# Design review: a minibinder against a mycobacterial DUF732 protein

The target is a DUF732 domain-containing protein from Mycobacterium colombiense.

Target sequence: MAHADTGAFLGELRAAGFHQSDSDLIAIGEGICGHLRDGYSVVALQQAWEQELIPKGYTHQQAVWLANSSNSLLCPGTGKFD

Starting binder: SDPMLIVFVAKKLIERAEKNGLSKETARLIKKLIEHLEKNYPDDPEVKKEVKEIKEALKELEQ

Here is the predicted structure of the unmutated complex.
């Protein structure tokens, strides 16, 4: 049973301060997994998006957790680390 | 609840597809994100505006 751990994904994002509903968080994570499948490394995705998330009120740590938790817990084996 | 992060993610998928071409999997994912926003935020005027923009961009990419 090597597949997504959606419960752990949701738990990590809530601990990081994301307040969206479970279904919203899953939609966000699935979208991020789409970006990783399309060729972003996990670090490159986090760095590129952090600059746009900060003005929307997100922190550096939230951008890190969003990318890392999506890759490790929602779509393991999809992203690359650079 | 803040739907705007979902909008942001969808817009970034559109931007990448404009640059690199639209795959069937990415089109399906963008449509899934649109459906999620319409189902959960049917009366949010900012979401409705953003969904309209995402739909128009996707339509252009699919032509």

All structures and changes in binding described here are computed predictions, not measurements.

## V9N

V9N, in the binder's first helix, is predicted to bind far more weakly than the template, meaning the best design so far, here the starting binder. Val9 rests against the target's Gly31 and Trp49, with a backbone hydrogen bond to His35. Asn9 keeps these and adds hydrogen bonds to target His35 and the Ile28 backbone, but binder Lys12 loses its contacts. The new bonds may not repay the cost of burying a polar amide.

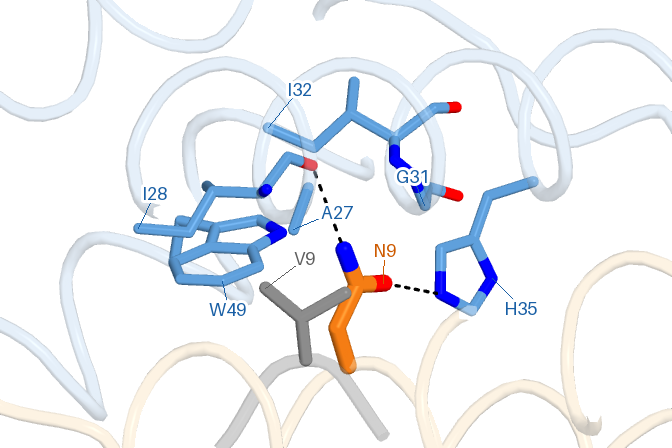
V9N, with the old side chain gray, the new one orange, and target residues including Gly31, His35 and Trp49 blue. Dashes in these pictures mark polar contacts in a single prediction; the text counts only contacts that most of the models share.

## L13V

L13V, one turn along the same helix, leaves predicted affinity about unchanged. Leu13 lies against target His35, whereas the shorter valine only grazes Gly31 and His35, and binder Thr26 loses its hydrogen bond to target Asp38. Leucine's extra reach apparently contributes little. The edit is not kept.

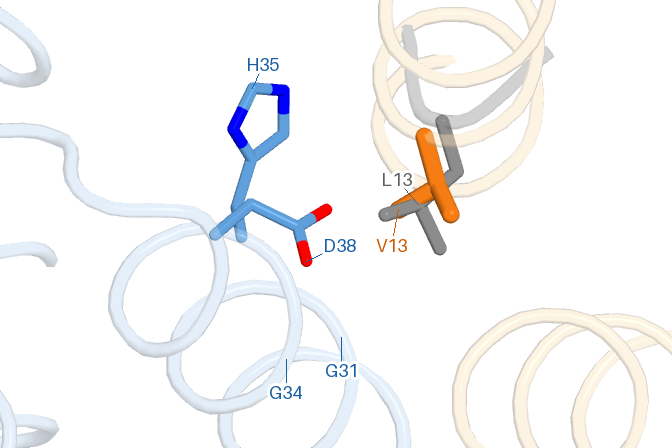
L13V beside target Gly31, Gly34 and His35.

## L5F

L5F, early in the first helix, is computed to be strongly unfavorable. Leu5 sits among the target's Phe18, Ile28 and Tyr58. Phenylalanine keeps the latter two and trades Phe18 for Leu53 and Leu66. The contacts alone do not explain so large a loss, though a rigid ring may fit this hydrophobic patch less well than leucine.

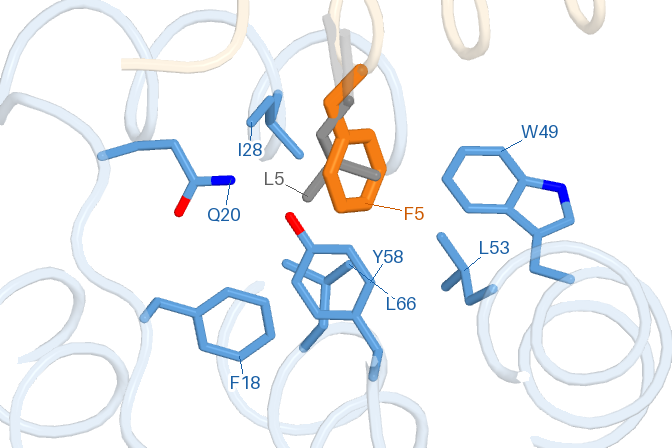
L5F among target Phe18, Ile28, Leu53, Tyr58 and Leu66.

## H36W

With H36W, in the binder's second helix, predicted affinity falls sharply. His36 contacts the target's Ser23, Asp24 and Ala27 and hydrogen-bonds to Asp24. The tryptophan candidate cannot be placed reliably on the target, so its contacts are unknown. The larger ring plausibly fails to reproduce histidine's close, polar fit.

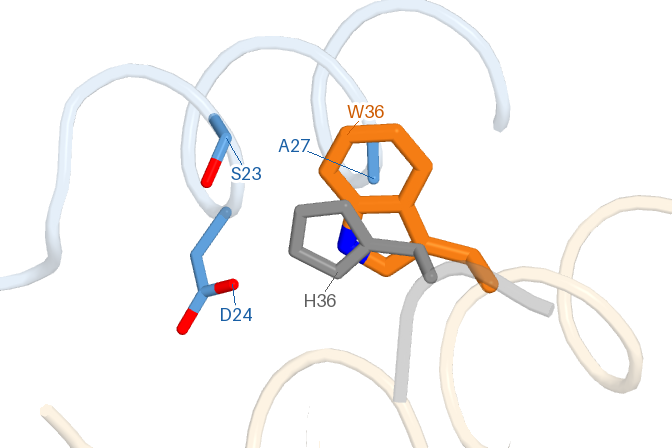
H36W with target Ser23, Asp24 and Ala27.

## E25D

The E25D candidate, with a shorter acid in the second helix, is predicted to bind more weakly. Glu25 only brushes target Arg37, and Asp25 makes no consistent target contact. Packing also shifts around binder Leu5 and Phe8. Reduced reach toward the arginine's positive charge could matter, although the original contact is marginal.

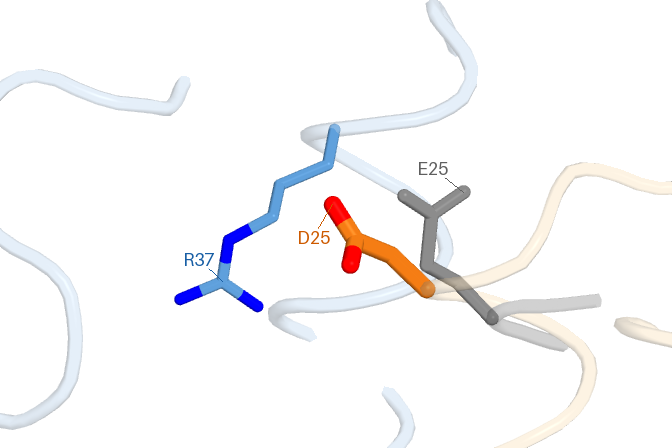
E25D and target Arg37.

## D2S

D2S, in the binder's N-terminal loop, is computed to be unfavorable. Asp2 makes only glancing contact with the target's Gln20 and Tyr58, while Ser2 forms a hydrogen bond to target Asp24. That gain does not account for the result; losing the negative charge may cost more than the bond provides.

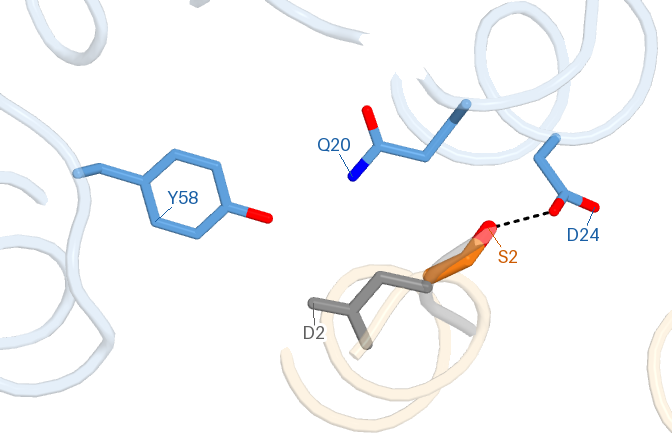
D2S near target Gln20, Asp24 and Tyr58.

## L13Y

Predicted affinity falls with L13Y. Tyrosine extends leucine's contact with target His35 to Gly31 and Gly34, and hydrogen-bonds to the Gly31 backbone. Elsewhere, binder Asp2 gains a salt bridge to target Lys56, binder Leu5 changes partners, and binder Phe8 loses target Leu53. Accommodating the hydroxyl may displace the first helix enough to outweigh the added contacts.

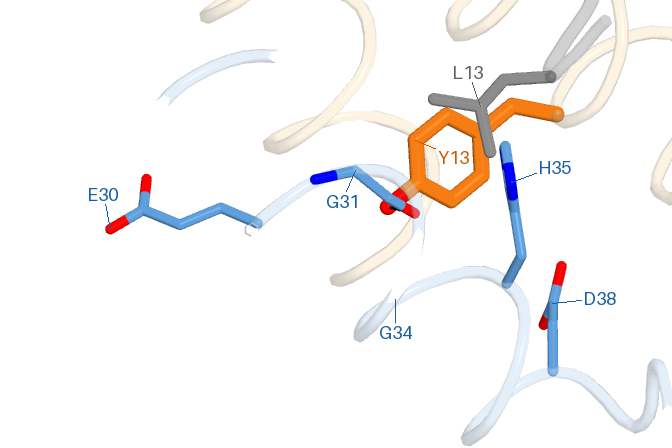
L13Y against target Gly31, Gly34 and His35.

## F8Y

F8Y adds a hydroxyl to a first-helix ring and is predicted to bind more weakly. Phe8 meets the target's Trp49, Glu52, Leu53 and Lys56. Tyr8 hydrogen-bonds to the backbone of target Ala48 but gives up Leu53 and Lys56, and binder Lys12 loses its contacts. The ring seems to shift to satisfy its hydroxyl at the expense of packing.

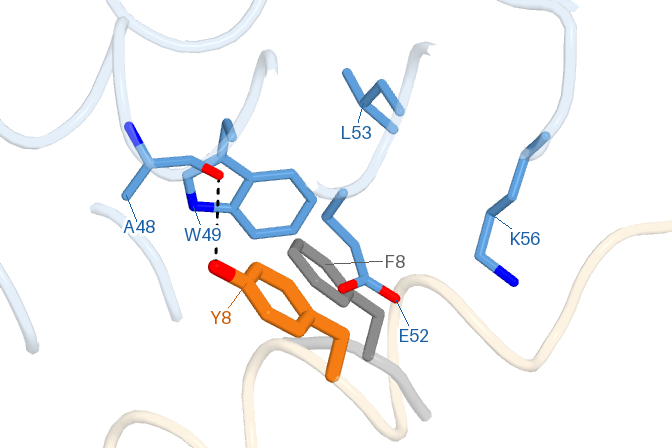
F8Y with target Ala48, Trp49, Glu52, Leu53 and Lys56.

## F8N

F8N, which replaces that ring with a small amide, is computed to be unfavorable. Of phenylalanine's target partners, Asn8 retains only Glu52, now with a hydrogen bond. A new salt bridge between binder Asp2 and target Lys56 does not rescue the candidate. Together with F8Y, this suggests that position 8 benefits from a broad, wholly nonpolar side chain.

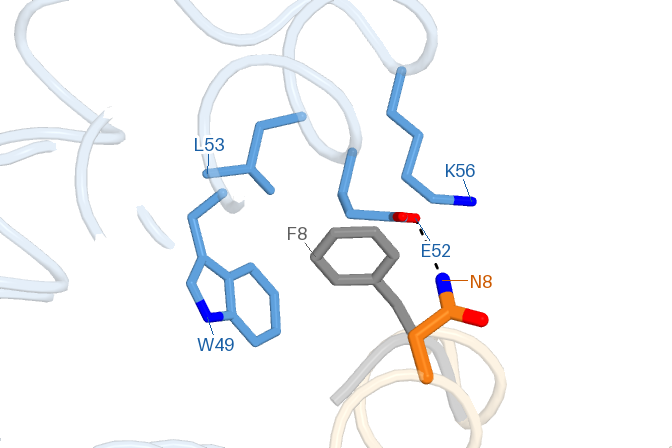
F8N facing target Trp49, Glu52, Leu53 and Lys56.

## I6E

With I6E, in the first helix, predicted affinity falls steeply. Ile6 lies against the target's Asp24 and Ile28, and the glutamate candidate yields no trustworthy binding arrangement. In the same place, its negative charge would probably repel Asp24 and be poorly solvated beside Ile28. The starting binder remains the template.

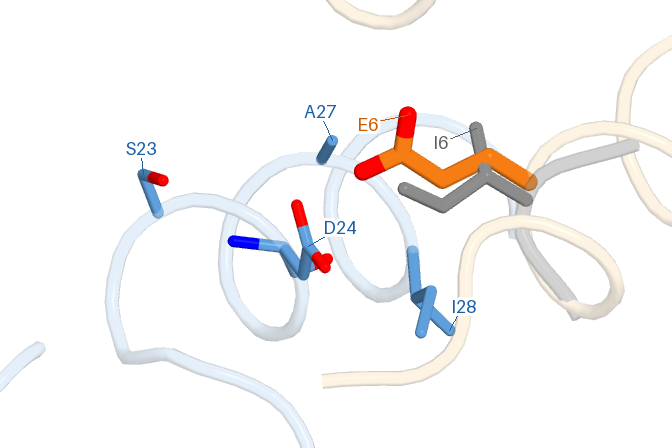
I6E overlaid on the template's pose, beside target Asp24, Ala27 and Ile28.

## K12L

K12L, in the first helix, is predicted to bind more tightly. Lys12 leans on target Trp49 and forms a salt bridge with Glu52; leucine gives up both and settles against target His35. Binder Leu5 loses target Phe18 but gains Trp49, Leu53 and Lys56, although a similar shift accompanies the unfavorable E25D. Nonpolar packing here may be worth more than a salt bridge that competes with water. This candidate becomes the template.

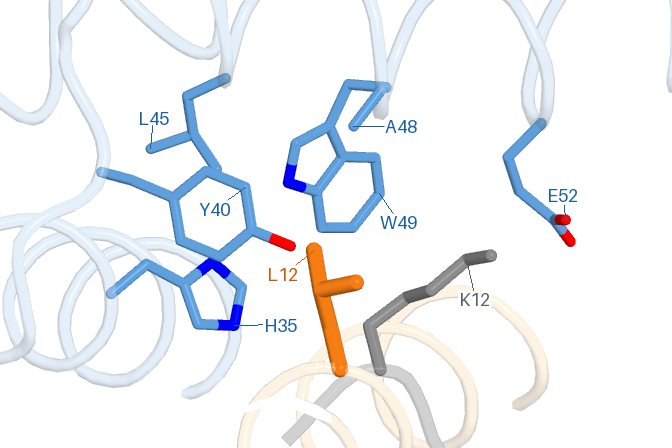
K12L with target His35, Trp49 and Glu52.

## V9P

V9P, made on the K12L template, is computed to be favorable. In this background Val9 contacts the target's Gly31, Ile32, His35 and Trp49. Proline touches only Gly31 and Trp49 but preserves the backbone hydrogen bond to His35. The reduced contacts do not explain the gain. Proline usually strains a helix, yet its compact nonpolar ring may suit this close approach to the target. The template now carries V9P/K12L.

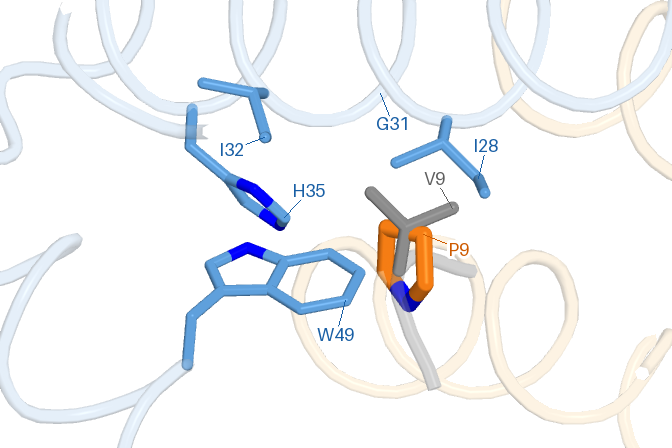
V9P among target Gly31, Ile32, His35 and Trp49.

## H36Q

The H36Q candidate is predicted to bind far more weakly. Glutamine still hydrogen-bonds to target Asp24 and adds bonds to Ser23, while binder Asn40 gains bonds to both. What disappears is histidine's packing against Asp24. Considering H36W as well, the site appears to prefer a small, flat polar ring, and extra hydrogen bonds are no substitute.

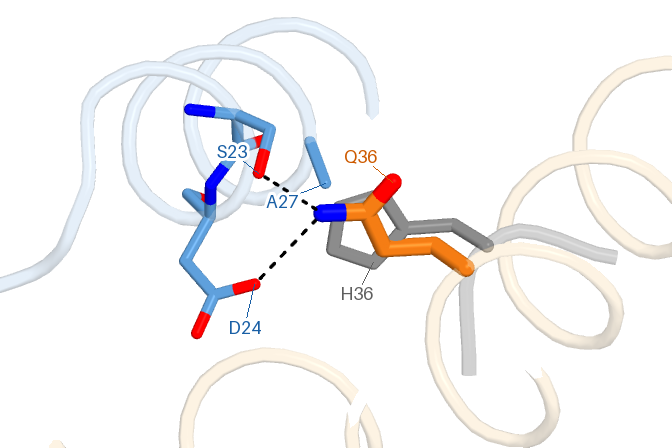
H36Q beside target Ser23, Asp24 and Ala27.

## L13F

Predicted affinity rises with L13F. In the template, Leu13 touches target Gly34 and His35, with a backbone hydrogen bond to the latter. Phe13 loses that bond but covers Gly31 too, as binder Pro9 loses contact with it. Binder Arg16 gains a salt bridge to target Asp38, while binder Thr26 loses its hydrogen bond there.

The glycines leave a flat stretch of target helix that plausibly suits an aromatic ring. The contrast with L13Y points to the hydroxyl as a liability, though the two edits are made on different templates. The template becomes V9P/K12L/L13F.

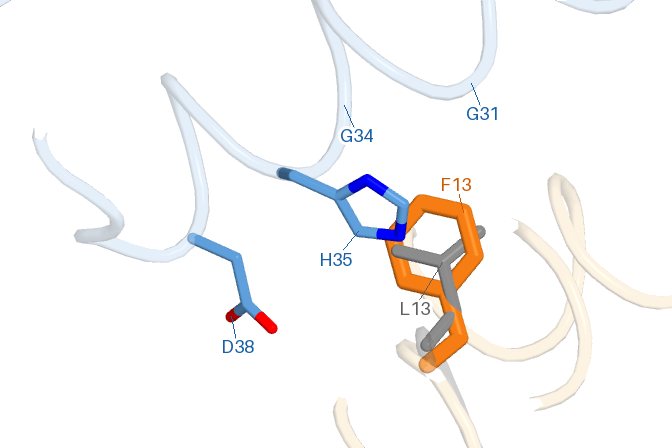
L13F against target Gly31, Gly34 and His35.

## R16Y

R16Y, late in the first helix, is computed to be roughly neutral. Like arginine, tyrosine contacts target Asp38 and Tyr40 and hydrogen-bonds to the Asp38 backbone. It lacks the salt bridge and the contact with target Gly39, but binder Leu12 now reaches Tyr40 and binder Thr26 regains its bond to Asp38. These changes may cancel. The template keeps Arg16.

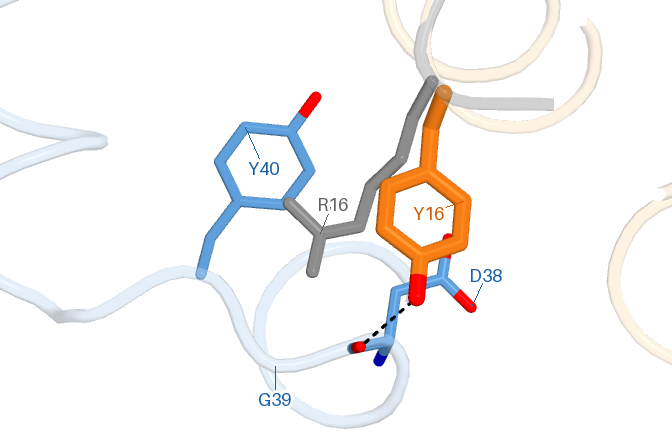
R16Y near target Asp38, Gly39 and Tyr40.

## P9G

P9G is computed to be strongly unfavorable. Glycine retains the backbone hydrogen bond to target His35 but has no side chain to replace proline against Trp49. An unfilled space and a more flexible backbone are both plausible costs.

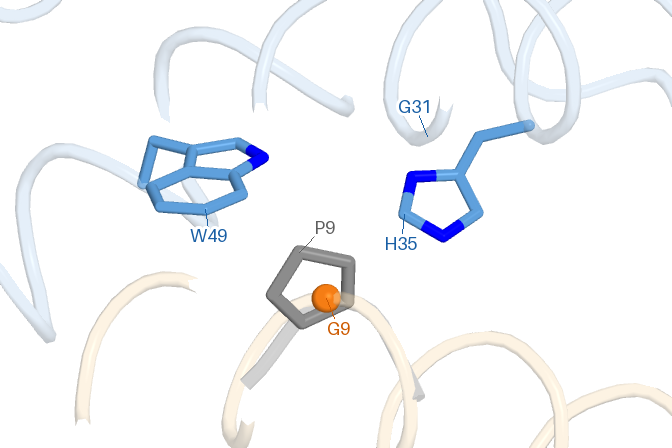
P9G with target Gly31, His35 and Trp49.

## P9L

The P9L candidate is predicted to bind much more weakly. Leucine spreads beyond target Trp49 to Ile28, Gly31, Ile32 and His35, but the backbone hydrogen bond to His35 is lost. Its bulk may hold the helices apart despite the wider contact. The template keeps Pro9.

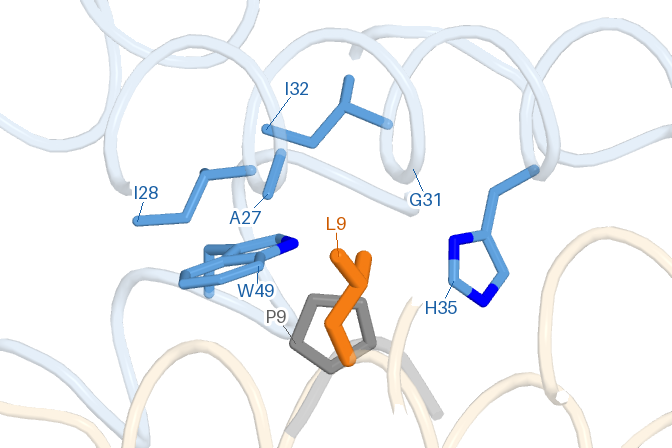
P9L among target Ile28, Gly31, Ile32, His35 and Trp49.

## V9P/K12L/L13F

The best design overall carries V9P/K12L/L13F. It is predicted to bind far more tightly than the starting binder, with a confidently modelled interface.

Final binder: SDPMLIVFPAKLFIERAEKNGLSKETARLIKKLIEHLEKNYPDDPEVKKEVKEIKEALKELEQ

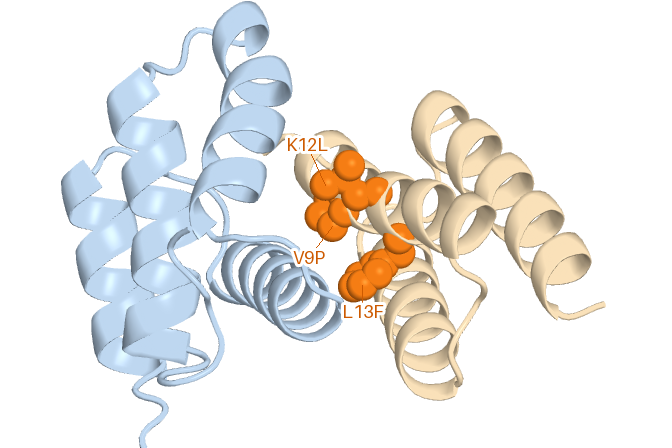
The final complex, with the target pale blue, the binder pale orange and the V9P/K12L/L13F side chains as orange spheres.

The predictions favor a largely nonpolar face on the binder's first helix. Leu5 and Ile6 cover target Ile28, while Leu5, Phe8 and Pro9 gather around target Trp49. Position 9 does best with a compact nonpolar side chain: proline improves on valine, whereas glycine, leucine and asparagine fare badly. Leucine is favored over lysine at position 12, against target His35, and phenylalanine is preferred at 13, over target Gly31 and Gly34.

Polar contacts border this face. Binder His36 and Tyr41 hydrogen-bond to target Asp24, and neither replacement for the histidine is tolerated. Binder Arg16, Glu25 and Lys32 pair with target Asp38, Arg37 and Glu30, respectively, though tyrosine serves about as well at 16. Binder Lys32 and Tyr41 remain untested, as does Leu33, which rests on target Ala27.

The predictions argue against phenylalanine at binder position 5, a negative charge at 6, polar groups at 8, 9 or 13, and removing the acid at 2 or shortening it at 25. They favor side chains that match the local size and polarity over those that merely add hydrogen bonds.